# Minibinder contacts on a Hymenobacter STAS/SEC14 domain protein

This site on a STAS/SEC14 domain-containing protein from Hymenobacter poses a mixed chemical problem. Prolines and leucines offer nonpolar surface, while a glutamate, a glutamine, an asparagine and serines lie close by. A binder has to cover the first without stranding the polar groups of the second. Structures and changes in binding are all computed estimates, and none has been tested by experiment.

Target sequence: MSIATQYFHNAAAVISYHAPGYLRVTWHPTVVSVADLQAIYEHVLRAMHHYGCTRLMSVHGQRPPIPPQIQEWLTAQWVPRAMEEAGYDRCAVVEADAPLSQLAARSIGNSLMQPLRYHYFPTVREAADWLQKN

Starting minibinder, 93 residues: QKKKKSSSSSDDDDDSKKEELRELFKYFKYQLKRAKKELKKLEKKLKEASSSDDDDDGGGSKKSRLKRQIAAQKEKIDRKESDLREFRKLLKQ

Co-folded model of the target and the binder:
């Protein structure tokens, strides 16, 4: 039985820590503003610092497609900063149900050129197994 | 004639999804165009380095670094073209 501690929640997402070593963002189907999305990612970075955690699972489910402004901001600003500041080094994306949402997330991965390991999985179980490997 | 706000109480959900789809498509095309422009900049830098006195014998030469960057940029362009092809398939559904 794994231990999960909730760090943050709102209408758009839940952030939880899963011992021994990854954060999970569980996205809701709710459409929210660009500013609110950015605030959620800032909470993820604070959680990385708080737990000393460098690995993230992003569970998309029925998440709407990530908007272009967020795709650009993540690839140009947030991801590089999280890598530099918190040592962020792995992201497992549990793919969205809708193909367009899947494609929006894959666009982020295809824009990343850095040593961050960014992989896609159909299930939480497979993503968790990968995140717990060396 | 200036419209402050154009809204329809019927079918707003479908129109919003279609606009979201168009904005994502425009962004994918923009990303591809930007990646191709960056490739051209790298190729120009390589051409300029070929006519420079700044050569060295080491394994980390400016030309070698630029060639690796160009190869990586071409791979990025290929992935973005694949994304755009997949997007076009979704638009036809």
């Amino acid at each position: 039985m794994s231990i999960a501690t909730q760090y943050f929640h709102n209408a758009a997402a839940v952030i939880s820590y899963h011992a021994p070593g990854y954060l999970r963002v569980t996205w809701h189907p709710t459409v929210v503003s660009v500013a609110d999305l950015q605030a959620i990612y800032e909470h993820v970075l604070r959680a990385m610092h708080h737990y000393g955690c460098t690995r993230l699972m992003s569970v998309h489910g029925q998440r709407p497609p990530i908007p272009p402004q967020i795709q650009e901001w993540l690839t140009a600003q947030w991801v590089p900063r999280a890598m530099e500041e918190a040592g962020y080094d792995r992201c497992a994306v549990v793919e969205a149900d809708a193909p367009l949402s899947q494609l929006a997330a894959r666009s982020i991965g295809n824009s990343l050129m850095q040593p961050l390991r960014y992989h896609y999985f159909p299930t939480v179980r497979e993503a968790a197994d990968w995140l717990q490997k060396n | 004639q200036k419209k402050k706000k154009s809204s329809s109480s019927s079918d707003d959900d479908d129109d919003s999804k279609k606009e979201e789809l168009r904005e994502l498509f425009k962004y994918f095309k923009y990303q591809l165009k930007r990646a191709k422009k960056e490739l051209k900049k790298l190729e120009k830098k390589l051409k300029e380095a070929s006519s420079s006195d700044d050569d060295d014998d080491g394994g980390g030469s400016k030309k070698s670094r630029l060639k690796r960057q160009i190869a990586a940029q071409k791979e990025k362009i290929d992935r973005k073209e694949s994304d755009l092809r997949e997007f076009r398939k979704l638009l036809k559904q």

The binder presents two helices. On the first, Leu21, Leu24 and Phe28 lie against a stretch of the target that includes Pro65, Pro68, Leu100 and Leu103, while Tyr27, Gln31 and Arg34 meet target Glu72. The second runs from the target's Asn110 and Ser111 to its Pro99 and Leu100. Each trial mutates the incumbent, meaning the best design so far, and is compared with it.

## Glu72 and the edge of the interface

Trial 1 puts alanine in place of binder Arg34. The predicted effect on binding, judged against the incumbent, is a reduction. Arginine forms a salt bridge with target Glu72, which a methyl group cannot replace. The variant has no reliable pose, but the lost charge pairing is a likely cause. Arg34 stays.

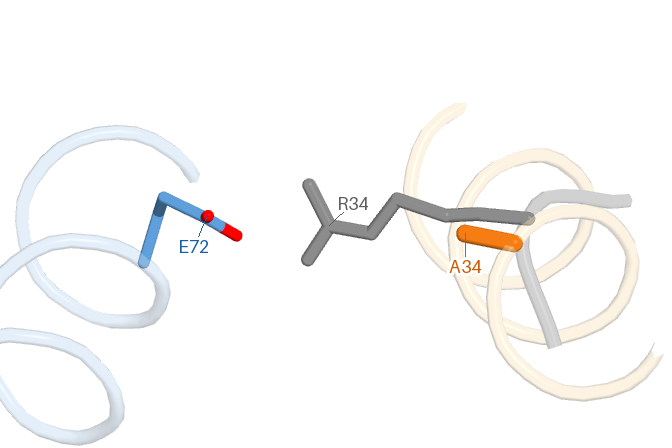
Alanine in place of Arg34 beside target Glu72, with the old side chain gray, the new one orange and target residues blue. These views use one predicted model apiece and draw its polar contacts as dashes; the description keeps to bonds found in a majority of the models.

In trial 2, the binder bearing arginine in place of its own Ala72 is predicted to engage the target as tightly as the incumbent does. Neither side chain makes lasting contact from this second-helix position, so the added charge seems to find no partner. The mutation is not kept.

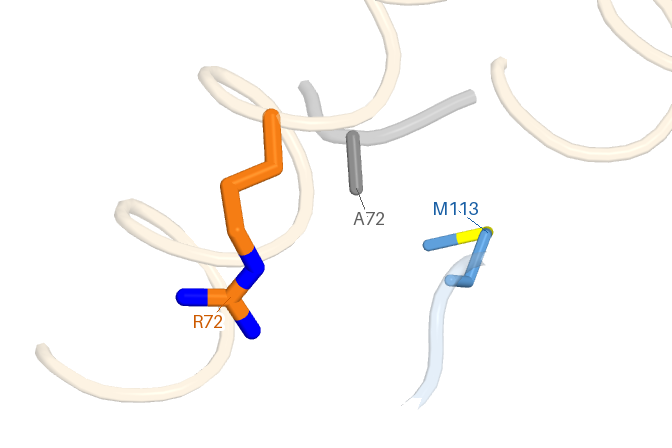
Arginine in place of binder Ala72, shown with target Met113.

## The proline loop and the leucine patch

Trial 3 introduces phenylalanine in place of binder Leu24 and histidine in place of binder Gln69. Once both are in the sequence, affinity is expected to be higher. Leu24 rests on target Pro65, Pro68 and Leu100, and the phenylalanine keeps these while also reaching Ile66. Position 69 has no persistent contact before or after. A broad ring suits proline surfaces, which makes Phe24 the likelier contributor, though the mutations are not tested separately. Both enter the new incumbent.

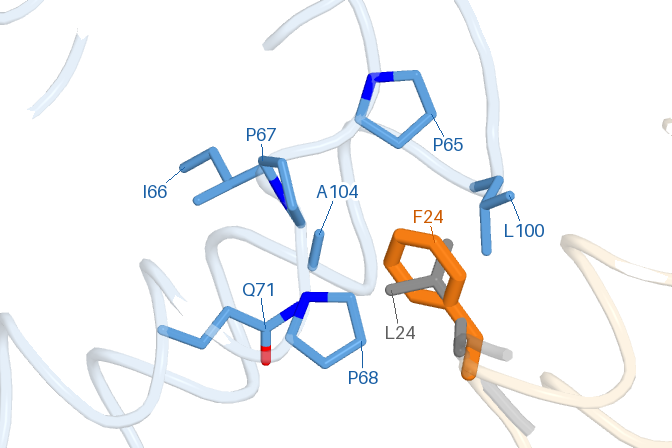
Phenylalanine in place of Leu24, among target Pro65, Ile66, Pro68 and Leu100.

Trial 4 combines glutamate in place of binder Leu21 with threonine in place of binder Arg79. In the model, binding of this variant is impaired. Leu21 covers target Leu100, whereas glutamate makes no stable contact, and binder Leu90 also loses its hold on Leu100. Threonine still lies against target Asn110, as the arginine does. Uncovering a nonpolar patch is a plausible cause, but the shorter side chain at 79 may share the blame. Neither mutation is kept.

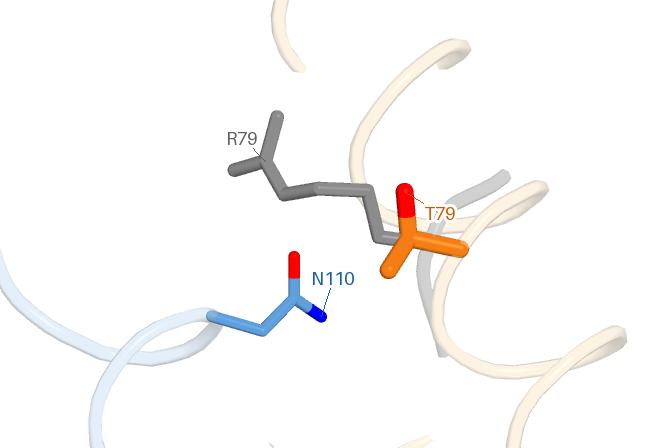
Threonine in place of Arg79, next to target Asn110.

Trial 5, with phenylalanine in place of binder Leu21 and lysine in place of binder Tyr27, is predicted to be strongly affinity-lowering. In the incumbent, Leu21 touches target Leu100, and Tyr27 lies across Pro68, Gln71 and Glu72, hydrogen bonding to Glu72. The variant gives no dependable pose from which to read new contacts. Lysine could in principle pair with the glutamate but lacks a flat ring, and phenylalanine may crowd position 21. Either could be responsible, and both are dropped.

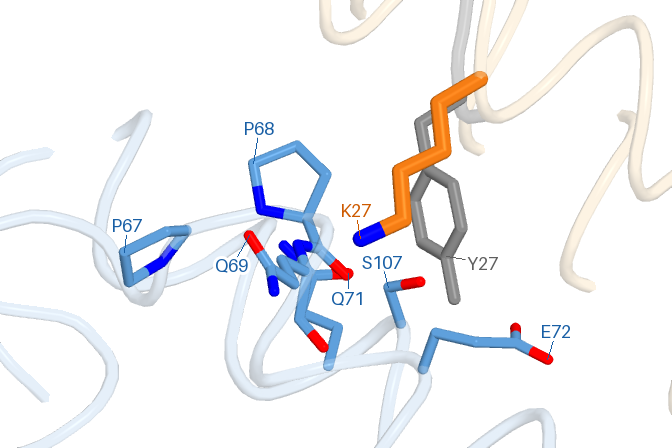
Lysine in place of Tyr27 near target Pro68, Gln71 and Glu72, with the variant laid onto the earlier design's pose.

Trial 6 places methionine in place of binder Phe28, and the prediction is a large regression from the incumbent. The phenylalanine sits on target Leu103 and Ser107, while the methionine variant cannot be placed with confidence. Both residues are hydrophobic, so the rigid shape of the ring probably matters, either against the target or in bracing the binder's helices. Phe28 stays.

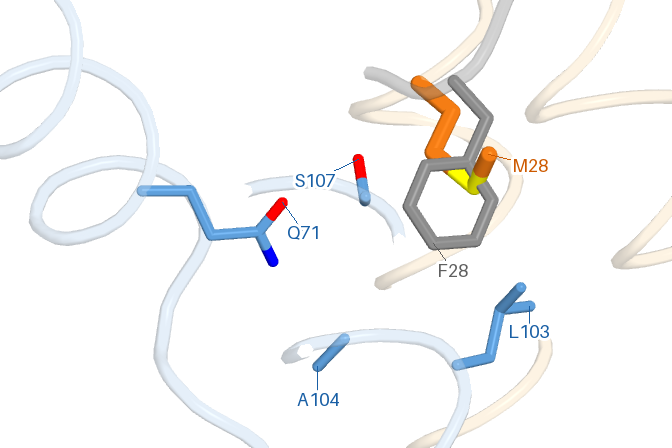
Methionine in place of Phe28, facing target Leu103 and Ser107.

Trial 7 uses tyrosine in place of binder Phe24. The computed effect on binding is neutral. Tyrosine retains the contacts with target Pro65, Ile66, Pro68 and Leu100, adds Pro67, and hydrogen bonds to the backbone of Pro65 and Ile66. Those bonds may merely repay the cost of stripping water from the hydroxyl and the loop. The incumbent keeps Phe24.

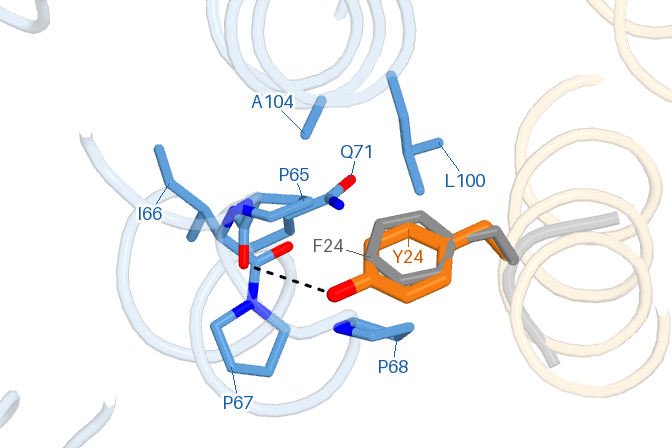
Tyrosine in place of Phe24, beside target Pro65, Ile66, Pro67 and Pro68.

In trial 8, the binder bearing isoleucine in place of Lys2 and methionine in place of Phe24 is modelled to bind about as tightly as the incumbent. Position 2, in the terminal loop, has no regular contact either way. Methionine keeps target Pro68 and Leu100 and gains Ala104, but gives up Pro65 and Ile66. Binder Glu20 now touches Pro65, and binder Leu90 leaves Leu100. Position 24 apparently needs neither a ring nor the Ile66 contact, so neither is a full explanation of trial 3. The pair is not adopted.

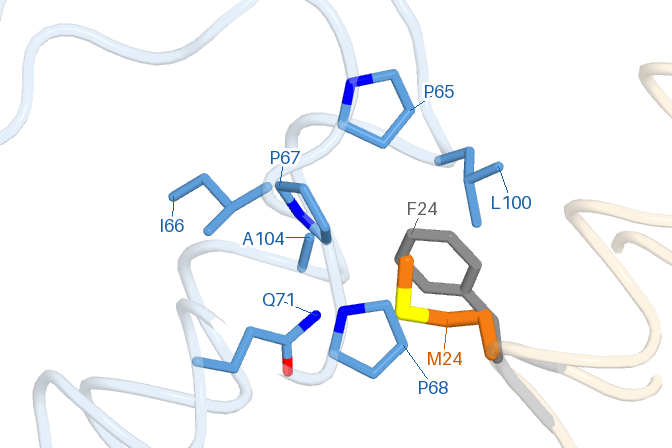
Methionine in place of Phe24, near target Pro68, Leu100 and Ala104.

Trial 9 has aspartate in place of binder Glu23, and predicted affinity is unchanged. Both acids only graze target Pro68, so shortening the side chain removes little. Binder Phe24 loses its contact with target Ile66 at no evident cost. Glu23 stays.

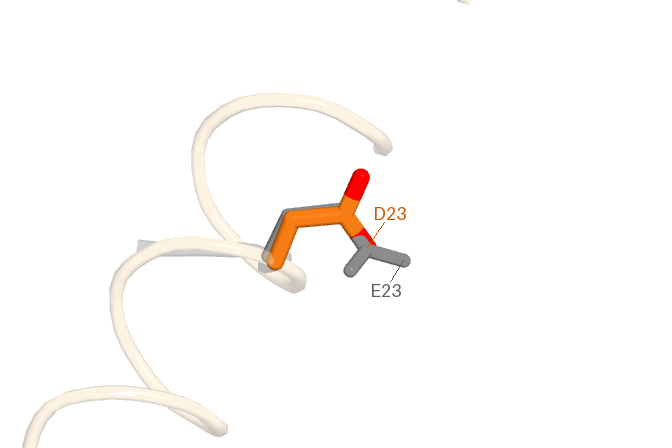
Aspartate in place of Glu23, with no target residue close enough to be drawn.

## The polar flanks at Asn110 and Glu72

Trial 10 puts asparagine in place of binder Lys76, on the second helix. Modelled binding is improved. The lysine simply leans on target Ser111, whereas asparagine fits against Asn110 and hydrogen bonds to the backbone of Asn110 and Leu112. A short amide suits exposed backbone where a helix gives way to a loop, and it has less flexibility to lose than lysine. Binder Phe24 also gains contact with target Pro67, and binder Asp83 with target Arg106, suggesting a slightly closer overall fit. Asn76 joins the incumbent.

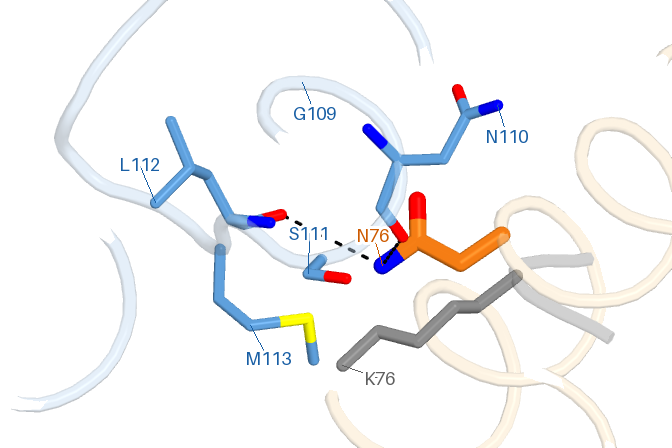
Asparagine in place of Lys76, alongside target Asn110, Ser111 and Leu112.

Trial 11, with tyrosine in place of binder Lys3 and phenylalanine in place of binder Tyr27, is computed to be affinity-preserving. Position 3 stays free of lasting contact. Phe27 still covers target Pro68, Gln71 and Glu72 but cannot hydrogen bond to Glu72. Binder Gln31 loses its bond to Glu72 too, while Phe24 slips off Pro67 and Leu90 off Leu100. The ring at 27 therefore seems to matter more than its hydroxyl. Neither mutation is carried forward.

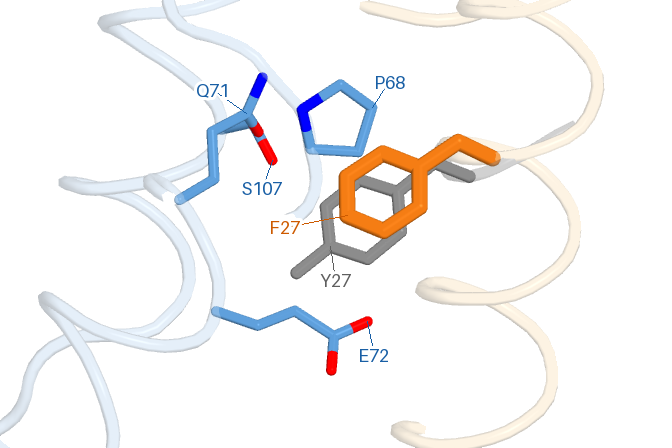
Phenylalanine in place of Tyr27, against target Pro68, Gln71 and Glu72.

Trial 12 pairs aspartate in place of binder Lys4 with methionine in place of binder Gln31. The model indicates a large regression from the incumbent. Lys4 has no settled contact, Gln31 hydrogen bonds to target Glu72, and the variant yields no trustworthy pose. Position 31 is the stronger suspect because it lies in the interface, although this trial cannot separate the two. Both are discarded.

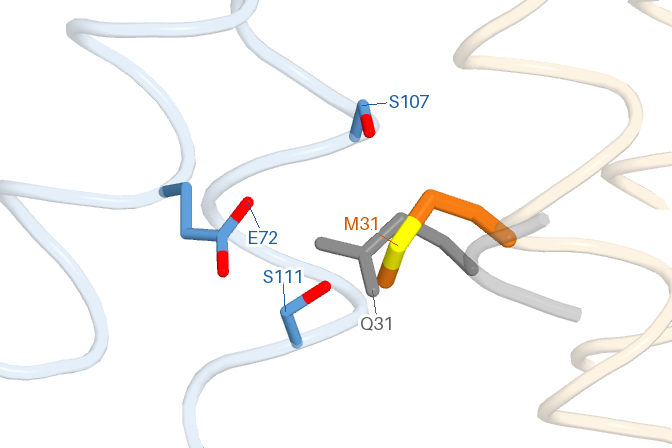
Methionine in place of Gln31, near target Glu72, Ser107 and Ser111.

## The central face and its surroundings

Trial 13 sets glutamine in place of binder Phe24. The predicted effect on binding is neutral. Glutamine keeps target Pro68 and Leu100 and trades the ring's other contacts for hydrogen bonds to Gln71 and the Ile66 backbone. Binder Glu20 picks up target Pro65 and binder Glu86 picks up Leu103, while Phe28 loses Ser107. This part of the target offers both nonpolar surface and polar partners, which may be why such different side chains serve equally well. Phe24 remains.

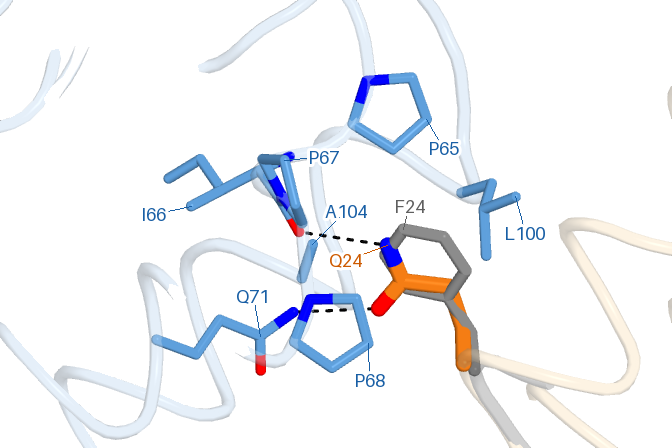
Glutamine in place of Phe24, among target Ile66, Pro68, Gln71 and Leu100.

In trial 14, the binder bearing tryptophan in place of Phe87 is predicted to engage the target far less tightly than the incumbent does. Phe87 nestles against target Leu100 and Leu103, and with tryptophan no convincing pose emerges. The larger indole probably overfills a space that suits a single ring. Phe87 stays.

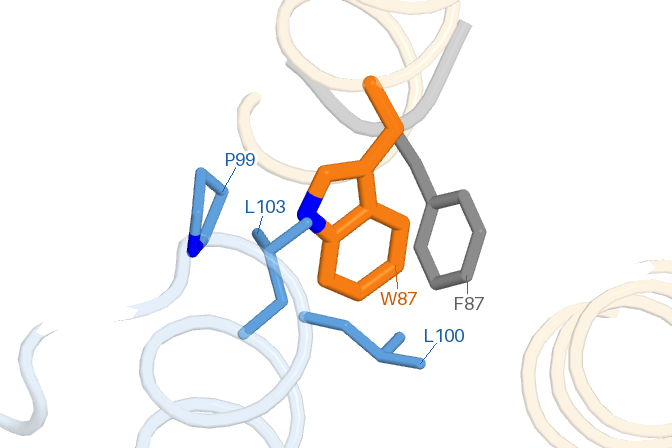
Tryptophan in place of Phe87 by target Pro99, Leu100 and Leu103, with the variant laid onto the earlier design's pose.

Trial 15 combines tyrosine in place of binder Lys3 with methionine in place of binder Gln31. With both present, affinity is expected to be much lower. Tyr3 again makes no sustained contact. Met31 only brushes target Glu72 and Ser111, with no hydrogen bond. Binder Asp83 loses target Arg106, and binder Glu86 gains Leu103.

Tyr3 appears without penalty in trial 11, and Met31 is common to trials 12 and 15, so the evidence points to position 31. The missing bond alone is a poor explanation, since trial 11 loses it too. A nonpolar side chain may be ill suited to the polar gap between Glu72 and Ser111. Neither mutation is kept.

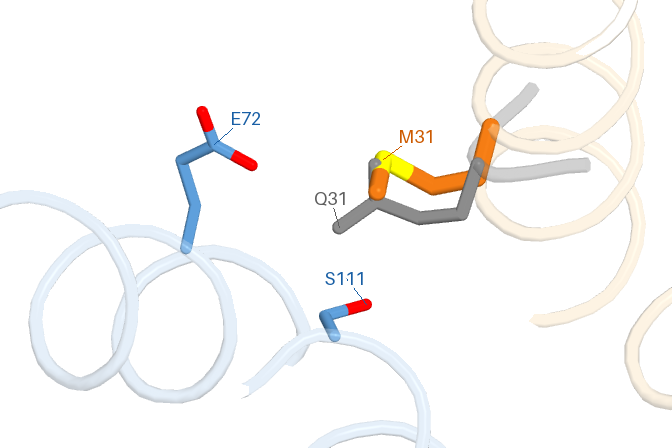
Methionine in place of Gln31, with target Glu72 and Ser111.

Trial 16 puts asparagine in place of binder Gln1. Predicted binding is unchanged. Neither amide holds any contact with the target from the tip of the terminal loop, and the incumbent stands.

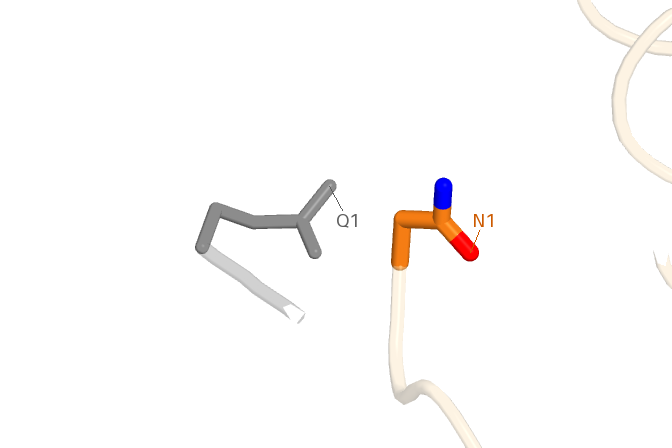
Asparagine in place of Gln1, with the old binder laid onto the new pose and no target residue close enough to be drawn.

## What this target wants from a binder

The best design overall comes from trial 10 and carries phenylalanine in place of Leu24, histidine in place of Gln69 and asparagine in place of Lys76. Its interface is modelled with confidence, and it is predicted to bind far better than the starting design.

Final sequence: QKKKKSSSSSDDDDDSKKEELREFFKYFKYQLKRAKKELKKLEKKLKEASSSDDDDDGGGSKKSRLKRHIAAQKENIDRKESDLREFRKLLKQ

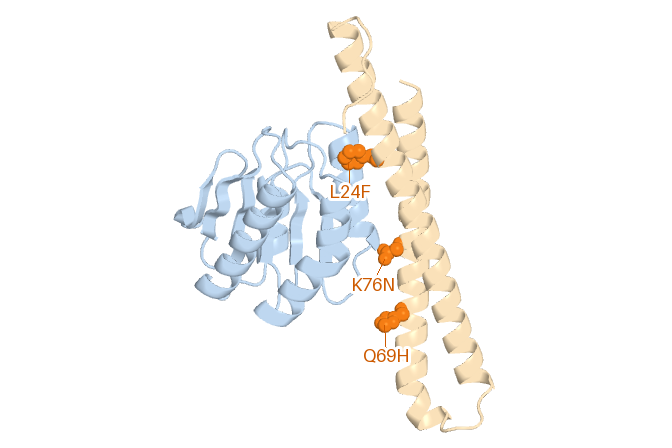
The whole final complex, with the target pale blue, the binder pale orange and the side chains that differ from the start as orange spheres.

The predictions favor a closely fitted nonpolar center over target Leu100 and Leu103. That means phenylalanine at binder positions 28 and 87, and probably leucine at 21, although that position changes only alongside others. Binder position 24, facing the proline loop, is permissive: tyrosine, methionine and glutamine each roughly match phenylalanine. Position 27 takes either tyrosine or phenylalanine.

On the flanks, the predictions favor polar partners. Binder Arg34 and Gln31 suit target Glu72, and Asn76 suits the backbone of target Asn110 and Leu112. Binder Lys80, Asp83 and Leu90 also touch the target, but no trial tests their importance.

The changes to avoid, by these predictions, are removing the charge at binder position 34, methionine at 28 or 31, and tryptophan at 87. Glutamate or phenylalanine at 21, lysine at 27 and threonine at 79 are suspect, each being seen only in a losing pair. The single mutations at peripheral binder positions 1, 23 and 72 offer no predicted gain.